# A minibinder for a YbaK-like protein from Fusibacter

Target sequence: MQYVYDVLDALHIQYKVYQHPPVYTVDDVDKLSLEFEGKGCKNLFLKDNNGKKHFLIVVEDHKRVDLNQLSKDHELGRIGFASENRLMKYLGLLPGAVSPFGIINDTSGEVIVIVDKDLLSENLLTFHPNINTATVELKTSDFVKFLESRKNTVYYWTL

Starting binder sequence: DIFTDKFSMRSSEDDGEEVSNVTYIDKEGVEMIALARELPDGSMHLYTADPEYPNGFARFASLAELEAFLESEAR

Modelled complex:
């Protein structure tokens, strides 16, 4: 998590950090969301059928994502969740701590980031800083600035 | 491996990791594609886009508890 803060500082991004117990359920999120102004986000790490492409989906916490429809709409083929070995290998993340800041560990930019276009209308967003006992809140424009600072391909799609 | 009219769970391998490919019906009647992993202590991790799990991740103390969840989600 300190490496996440160092990257954000180097980009001159303002952010707030909140410490908290691990978050696992929507009830946990709802209790913590009372303390945050930013929109809570969840992150889904996916792969295609043969494991050659990996996708990181960024979407608001309570939104259901229809993976079959997503694949059909964008011709991704059969997609599903990537294993925990892949999560560590490509993003350097432990279970329960999936975060778009994990792409800091994807130095070659292999992971394709897909951001729900609806998030772009939010003023502030929240994400884990690669650990699920803290939450970072930042401006949506600064989140986009972070994404664009990396080598990864980023799409803004309707999910 | 194969279970009910409410969900299926099939053993598989992904990059050297034993996993279970899960398909289940959520509370809205939508088919969910998910991935499960059994840990050495018998607990289960589930990766899912189900809105009930805001991190896309859930933990269950055992396979039986995971199966109970998958059964209870179906209509």
């Amino acid at each position: 998590m300190q490496y996440v803060y160092d990257v954000l500082d180097a980009l001159h991004i303002q952010y707030k950090v909140y410490q908290h117990p691990p978050v696992y359920t929507v009830d946990d999120v709802d209790k913590l969301s009372l303390e945050f102004e930013g929109k809570g986000c969840k992150n889904l790490f996916l792969k295609d059928n043969n494991g050659k492409k990996h996708f990181l989906i960024v979407v608001e916490d309570h939104k259901r994502v229809d993976l079959n429809q997503l694949s059909k709409d964008h011709e991704l083929g059969r997609i599903g969740f990537a294993s925990e070995n892949r999560l560590m290998k490509y993003l350097g993340l432990l279970p329960g701590a999936v975060s778009p800041f994990g792409i800091i560990n994807d130095t070659s930019g292999e992971v394709i980031v897909i951001v729900d276009k609806d998030l772009l209308s939010e003023n502030l967003l929240t994400f884990h800083p690669n650990i699920n006992t803290a939450t970072v809140e930042l401006k949506t424009s600064d989140f986009v600035k972070f994404l664009e600072s990396r080598k990864n391909t980023v799409y803004y799609w309707t999910l | 491996d194969i279970f009910t009219d409410k969900f299926s769970m099939r053993s598989s391998e992904d990059d050297g990791e034993e996993v279970s490919n899960v398909t289940y019906i959520d509370k809205e009647g939508v088919e969910m594609i998910a991935l499960a992993r059994e840990l050495p202590d018998g607990s289960m991790h589930l990766y899912t886009a189900d809105p009930e799990y805001p991190n896309g991740f859930a933990r269950f103390a055992s396979l039986a508890e995971l199966e109970a969840f998958l059964e209870s989600e179906a209509r």

## The site

The target is a Fusibacter protein resembling the YbaK aminoacyl-tRNA editing enzymes. The 75-residue binder faces it with a five-stranded sheet and its loops. The site includes the target's Phe81 to Leu87, running from strand into helix, a stretch from Asp61 to Asn68, and a patch formed by Val23 to Val29, Pro95 and Gly96.

All structures and binding outcomes here come from computed predictions, with nothing measured. Each candidate carries replacements in the binder and is compared with the parent sequence, the best design up to that point.

## Around the target's Phe81 and Ser83

Candidate 1 has phenylalanine in place of Leu35, which is predicted to diminish binding. The strand 3 leucine rests against the target's Phe81 and Ser83, and the ring also reaches Ala82. However, binder Glu17 and Asn55 each lose a hydrogen bond, suggesting that the extra bulk shifts the fit.

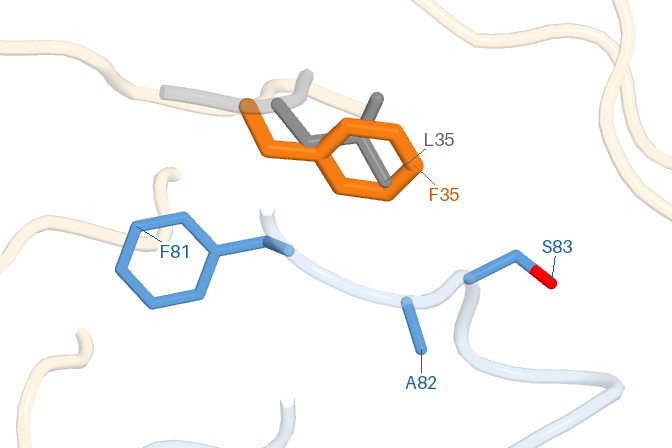
Phenylalanine in place of Leu35 beside target Phe81, Ala82 and Ser83, with the old side chain gray, the new one orange and the target's residues blue. These views use one predicted model apiece and draw its polar contacts as dashes; a bond that most other predictions lack is treated as absent in the text.

Candidate 2 combines aspartate in place of Glu17, glutamate in place of Ala49, histidine in place of Asn55 and tyrosine in place of Phe57. Together they are predicted to diminish binding. Asp17 keeps the hydrogen bonds to the target's Ser83–Asn85 segment, and His55 finds new partners. But Tyr57 loses target Tyr24, and Glu49 brings a charge against nonpolar target Leu67. Either could contribute.

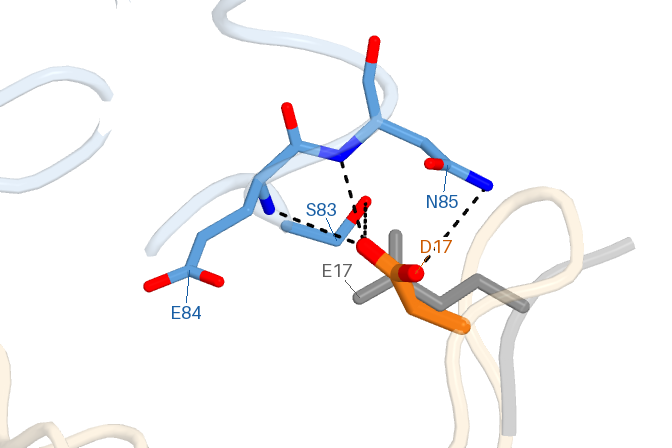
Aspartate in place of Glu17, with target Ser83, Glu84 and Asn85.

Candidate 3 carries tryptophan in place of Leu35, lysine in place of Tyr47, valine in place of Thr48 and phenylalanine in place of Pro54. Predicted binding diminishes sharply, and no reliable complex emerges. In the parent, Leu35 and Tyr47 cover target Phe81, while Pro54 nestles against target Val26 and Val29. Added bulk and charge may disrupt both greasy patches.

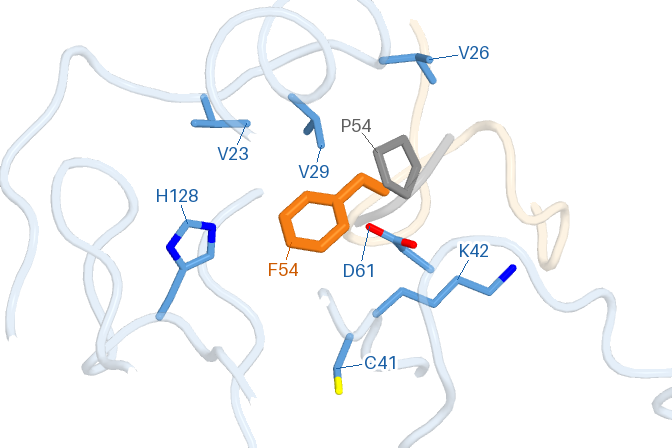
Phenylalanine in place of Pro54, near target Val23, Val26, Val29 and Asp61.

In candidate 4, histidine in place of Asp14, leucine in place of Ile33, tyrosine in place of Glu52 and glycine in place of Asn55 are predicted to diminish binding. Leu33 and Tyr52 gain contacts, but His14 gives up the aspartate's hydrogen bonds to target Ser83 and its salt bridge to Arg86. Gly55 also drops the bond to the target's Val23 backbone. Those losses seem to outweigh the gains, even with binder Asp15 taking over some bonds.

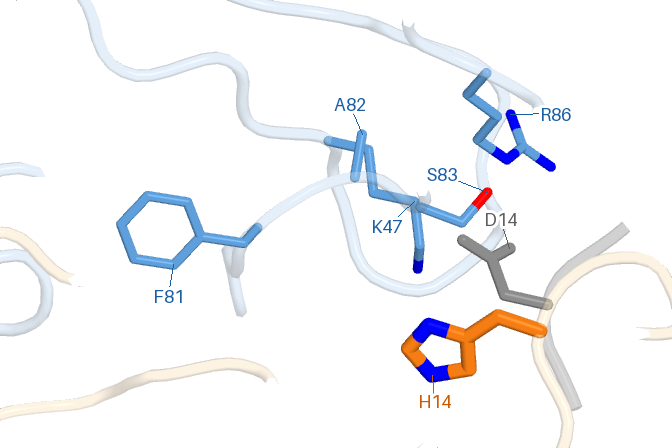
Histidine in place of Asp14, with target Lys47, Ser83 and Arg86.

Candidate 5, with glutamine in place of Glu17, is predicted to boost binding and becomes the parent sequence. The strand 2 glutamate lies near target Glu84, another negative charge. The neutral amide still bonds to the backbone of target Glu84 and Asn85, though no longer to Ser83. Relief of repulsion in this pose may explain the gain, along with new backbone hydrogen bonds from binder Asp14 and Asp15.

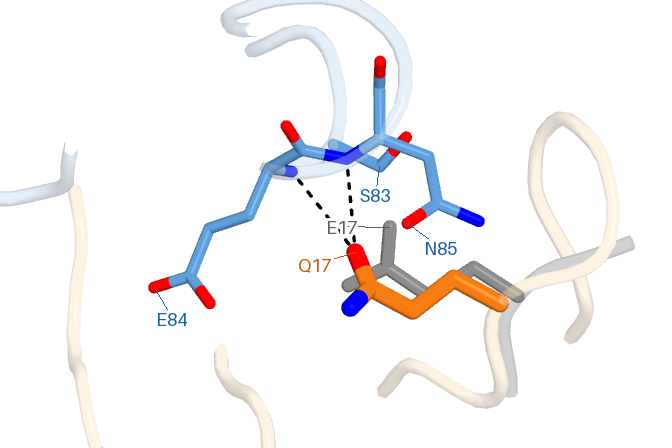
Glutamine in place of Glu17, beside target Ser83, Glu84 and Asn85.

## The target's Glu84 and the Arg64–Asn68 edge

Candidate 6 has glutamate in place of Gln17, glutamine in place of Glu28, aspartate in place of Glu31 and lysine in place of His45. The set is predicted to diminish binding greatly. The like charge near target Glu84 returns, and the shorter Asp31 loses the hydrogen bond to target Asn68. Lys45 forms a salt bridge with Glu84 but leaves target Pro95. No single replacement can be blamed.

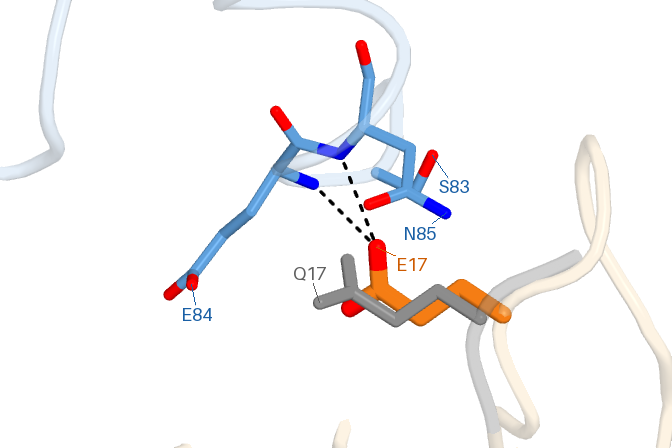
Glutamate in place of Gln17, with target Ser83, Glu84 and Asn85.

Candidate 7 brings tyrosine in place of both Asp26 and Glu28, glutamine in place of Glu31 and phenylalanine in place of Ile33. Predicted binding diminishes steeply, leaving no dependable pose. In the parent, Asp26 forms a salt bridge with target Arg64, and Glu28 lies against the same arginine. Stripping acids from this edge while adding rings plausibly costs both charge pairing and fit.

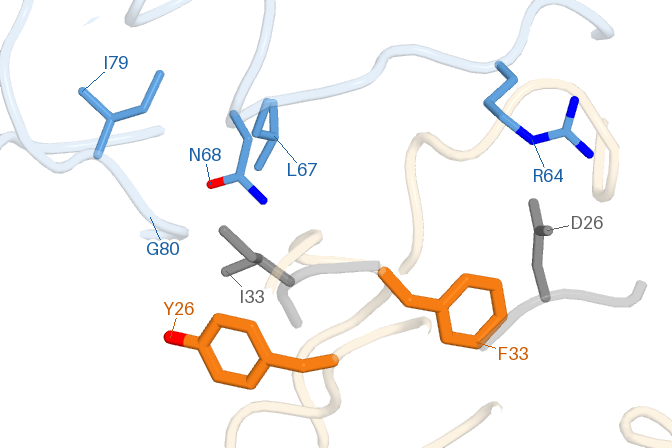
Phenylalanine in place of Ile33 and tyrosine in place of Asp26, laid onto the earlier design's pose near target Arg64, Leu67 and Asn68.

With phenylalanine in place of Tyr47, candidate 8 is predicted to boost binding and takes over as the parent sequence. This strand 4 ring loses its hydrogen bond to target Glu84, stays against Phe81 and Glu84, and now meets Pro95. The spot appears to value a nonpolar ring more than the hydroxyl, perhaps because binder His45 and Arg37 already offer Glu84 polar partners.

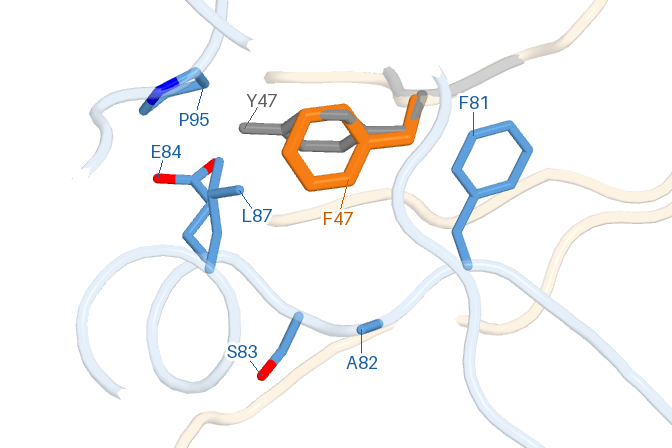
Phenylalanine in place of Tyr47, among target Phe81, Glu84, Leu87 and Pro95.

## The binder's strands and connecting loops

Isoleucine in place of Met44, in candidate 9, leaves predicted binding essentially unchanged, and the parent stays. Neither side chain at this strand 4 position keeps up contact with the target.

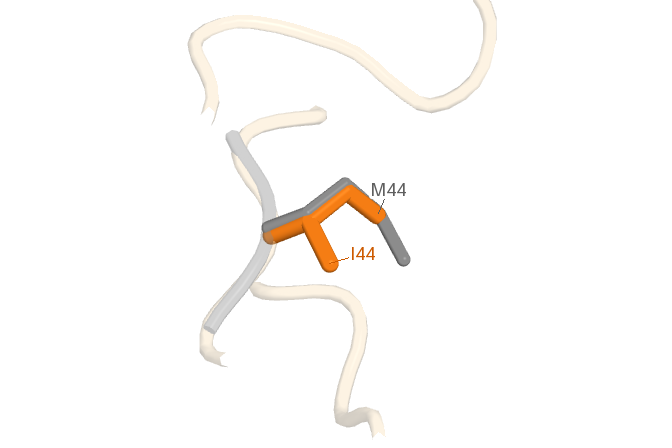
Isoleucine in place of Met44, with no target residue close enough to draw.

Candidate 10 puts isoleucine in place of Val30, with a neutral predicted effect. The larger strand 3 side chain stays on target Arg64 and extends to Asp66, too small a difference, apparently, to displace the parent.

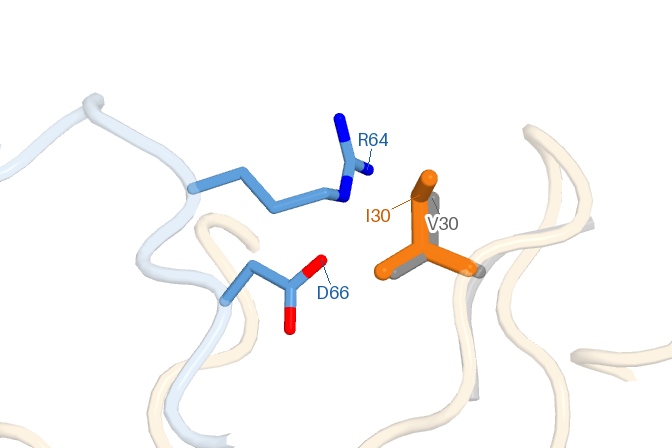
Isoleucine in place of Val30, beside target Arg64 and Asp66.

For candidate 11, methionine in place of Ala49, predicted binding holds level and the parent is kept. The loop retains its backbone bond to target Lys42, and the side chain reaches beyond target Val65 to Leu44, Leu67 and Phe81. Contacts lost by binder Glu28 and Pro54 may offset this added nonpolar surface.

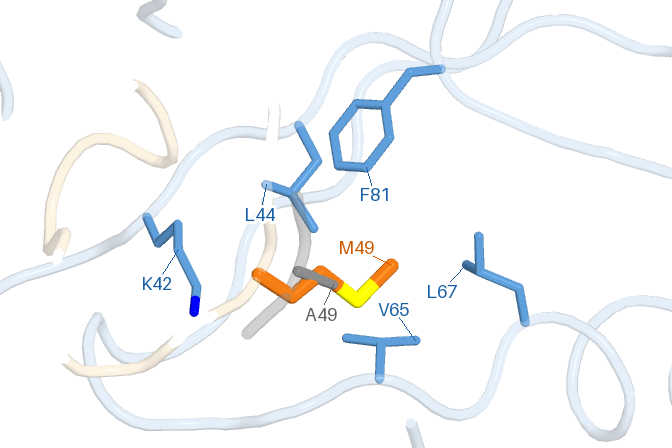
Methionine in place of Ala49, among target Lys42, Leu44, Val65, Leu67 and Phe81.

Candidate 12 has aspartate in place of Glu28 and is predicted to bind much like the parent, which remains. Either acid in this loop forms a salt bridge with target Arg64, so length seems to matter little.

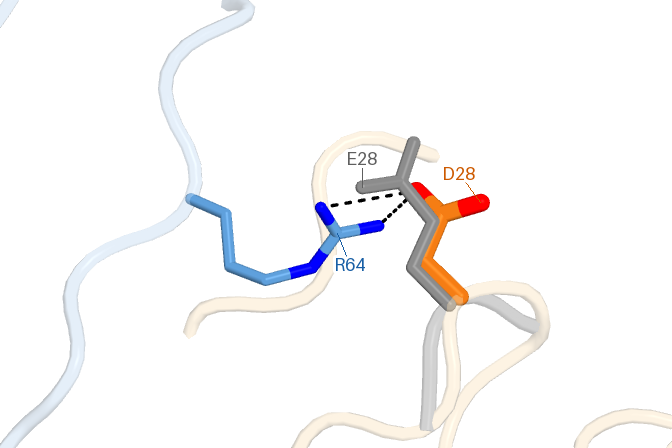
Aspartate in place of Glu28, next to target Arg64.

Candidate 13 combines isoleucine in place of Asp14, lysine in place of Glu52, glycine in place of Pro54 and leucine in place of Phe57. These are predicted to diminish binding severely, and no trustworthy complex is modelled. Isoleucine cannot supply Asp14's side-chain bonds to target Ser83 and Arg86. Glycine removes the proline that meets target Val26 and Val29, and leucine removes the ring over target Pro95. Several anchors probably weaken at once.

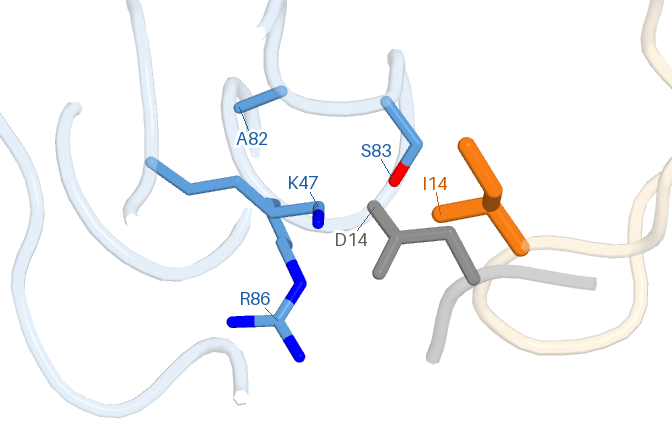
Isoleucine in place of Asp14, with target Lys47, Ser83 and Arg86.

Glutamine in place of Pro51 makes little predicted difference in candidate 14, so the parent stands. Both residues lean on target Arg64. The loop trades backbone bonds: binder Asp50 takes over target Lys42, while Ala49 pairs with target Val65.

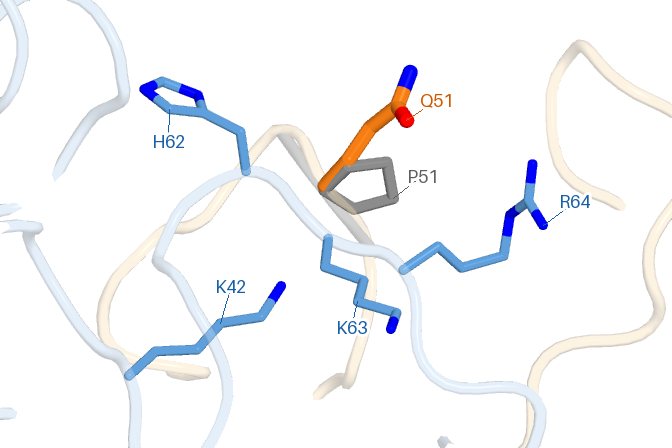
Glutamine in place of Pro51, near target Lys42, His62, Lys63 and Arg64.

## Strand 3 and the binder's N-terminal region

Candidate 15 carries isoleucine in place of Phe3, glutamate in place of Gln17, isoleucine in place of Val30 and glutamine in place of Met32. It is predicted to boost binding and becomes the parent sequence. Gln32 bonds to the backbone of target Val65, which methionine only grazed. Glu17 bonds to target Ser83 and Asn85, now without crowding Glu84, so its charge seems acceptable in this pose. Ile30 moves to target Asp66, Ile3 has no lasting contact, and binder Phe47 gains target Ser83 and Leu87. The credit cannot be assigned to one replacement.

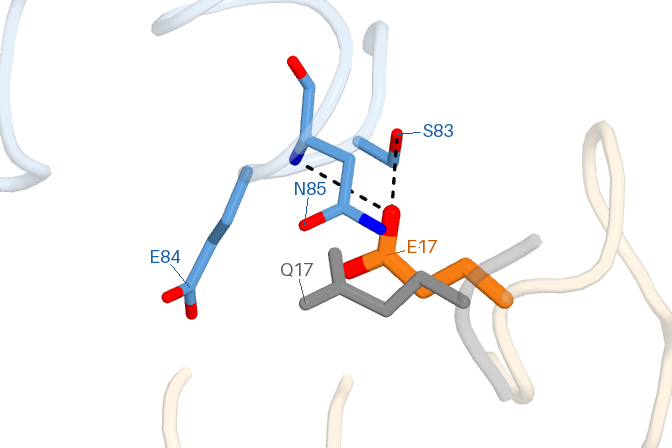
Glutamate in place of Gln17, alongside target Ser83, Glu84 and Asn85.

Candidate 16, arginine in place of Ser11, leaves predicted binding about where it was and is not carried forward. Neither residue at this strand 1 position consistently reaches the target.

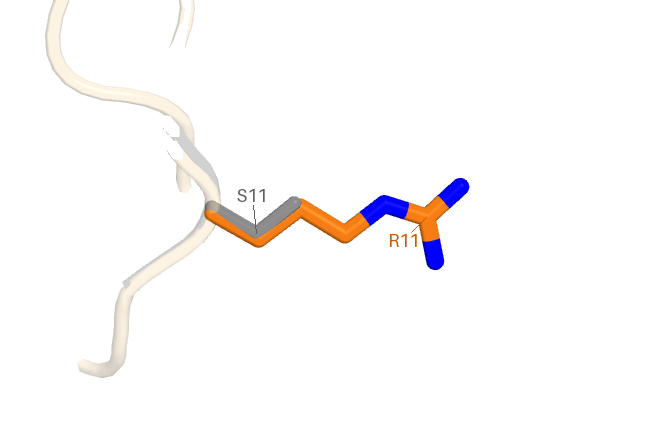
Arginine in place of Ser11, with no target residue near enough to show.

Arginine in place of Glu31 is predicted to diminish binding in candidate 17. The glutamate hydrogen-bonds to target Asn68, whereas the arginine finds no stable partner. Binder Asp14 also loses its bond to target Ser83, hinting at a wider shift.

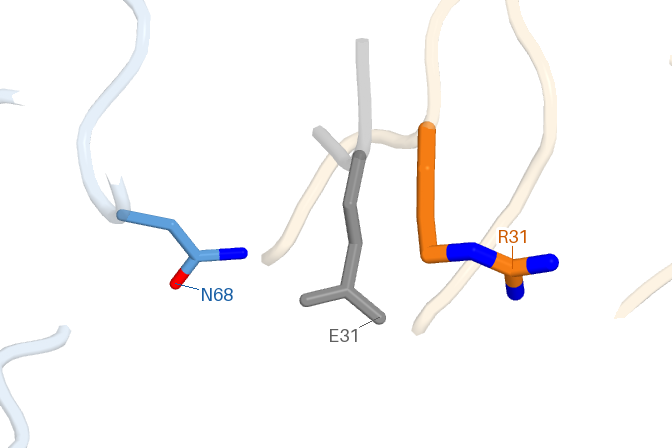
Arginine in place of Glu31, near target Asn68.

Candidate 18 has valine in place of Ile30, methionine in place of Gln32, methionine in place of Phe47 and serine in place of Thr48. Predicted binding diminishes. Val30 and Ser48 keep much the same contacts, but Met32 loses the bond to target Val65. Met47 holds only target Phe81, giving up Ser83, Glu84, Leu87 and Pro95. The methionines are the likelier causes.

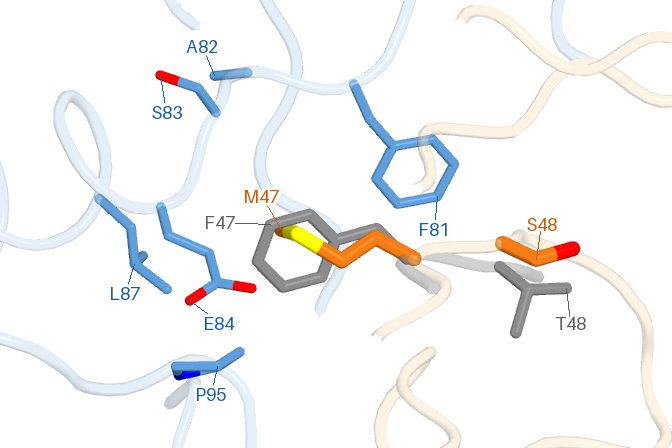
Methionine in place of Phe47 and serine in place of Thr48, near target Phe81, Glu84, Leu87 and Pro95.

## The whole interface

The best design is candidate 15: DIITDKFSMRSSEDDGEEVSNVTYIDKEGIEQIALARELPDGSMHLFTADPEYPNGFARFASLAELEAFLESEAR

It differs from the start at Ile3, Ile30, Gln32 and Phe47. It is predicted to bind far better, with a confidently modelled interface.

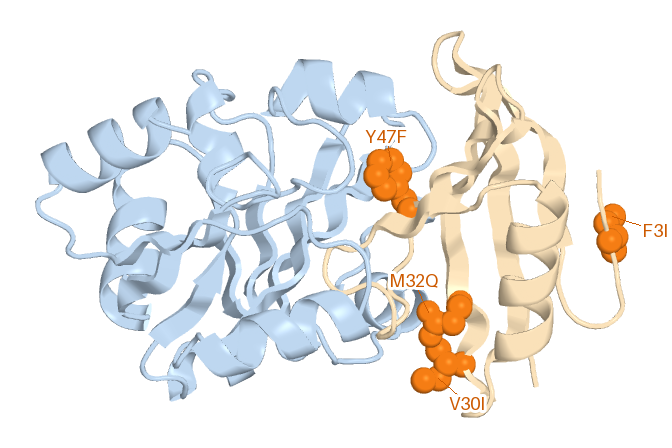
The final complex, with the target pale blue, the binder pale orange and side chains that differ from the start as orange spheres.

## What the target wants

The predictions favor a nonpolar center on target Phe81, with phenylalanine at binder position 47 and leucine at 35. Both preferences rest on single replacements. The binder's Pro54 and Phe57 cover the neighboring patch, though they change only in combinations.

Around this center, the predictions favor matched polar partners on the binder: Asp14 for target Ser83 and Arg86, Arg37 and His45 for Glu84, acids such as Asp26 for Arg64, Glu31 for Asn68, and Gln32 for the Val65 backbone. Binder position 17 suits glutamine or glutamate, depending on its surroundings. Positions 11, 28, 30, 44, 49 and 51 tolerate the replacements tried singly.

The predictions argue against large rings at binder position 35, arginine at 31, and combinations that remove Asp14, Pro54 or the acids facing target Arg64. Extra contacts alone do not reliably boost predicted binding.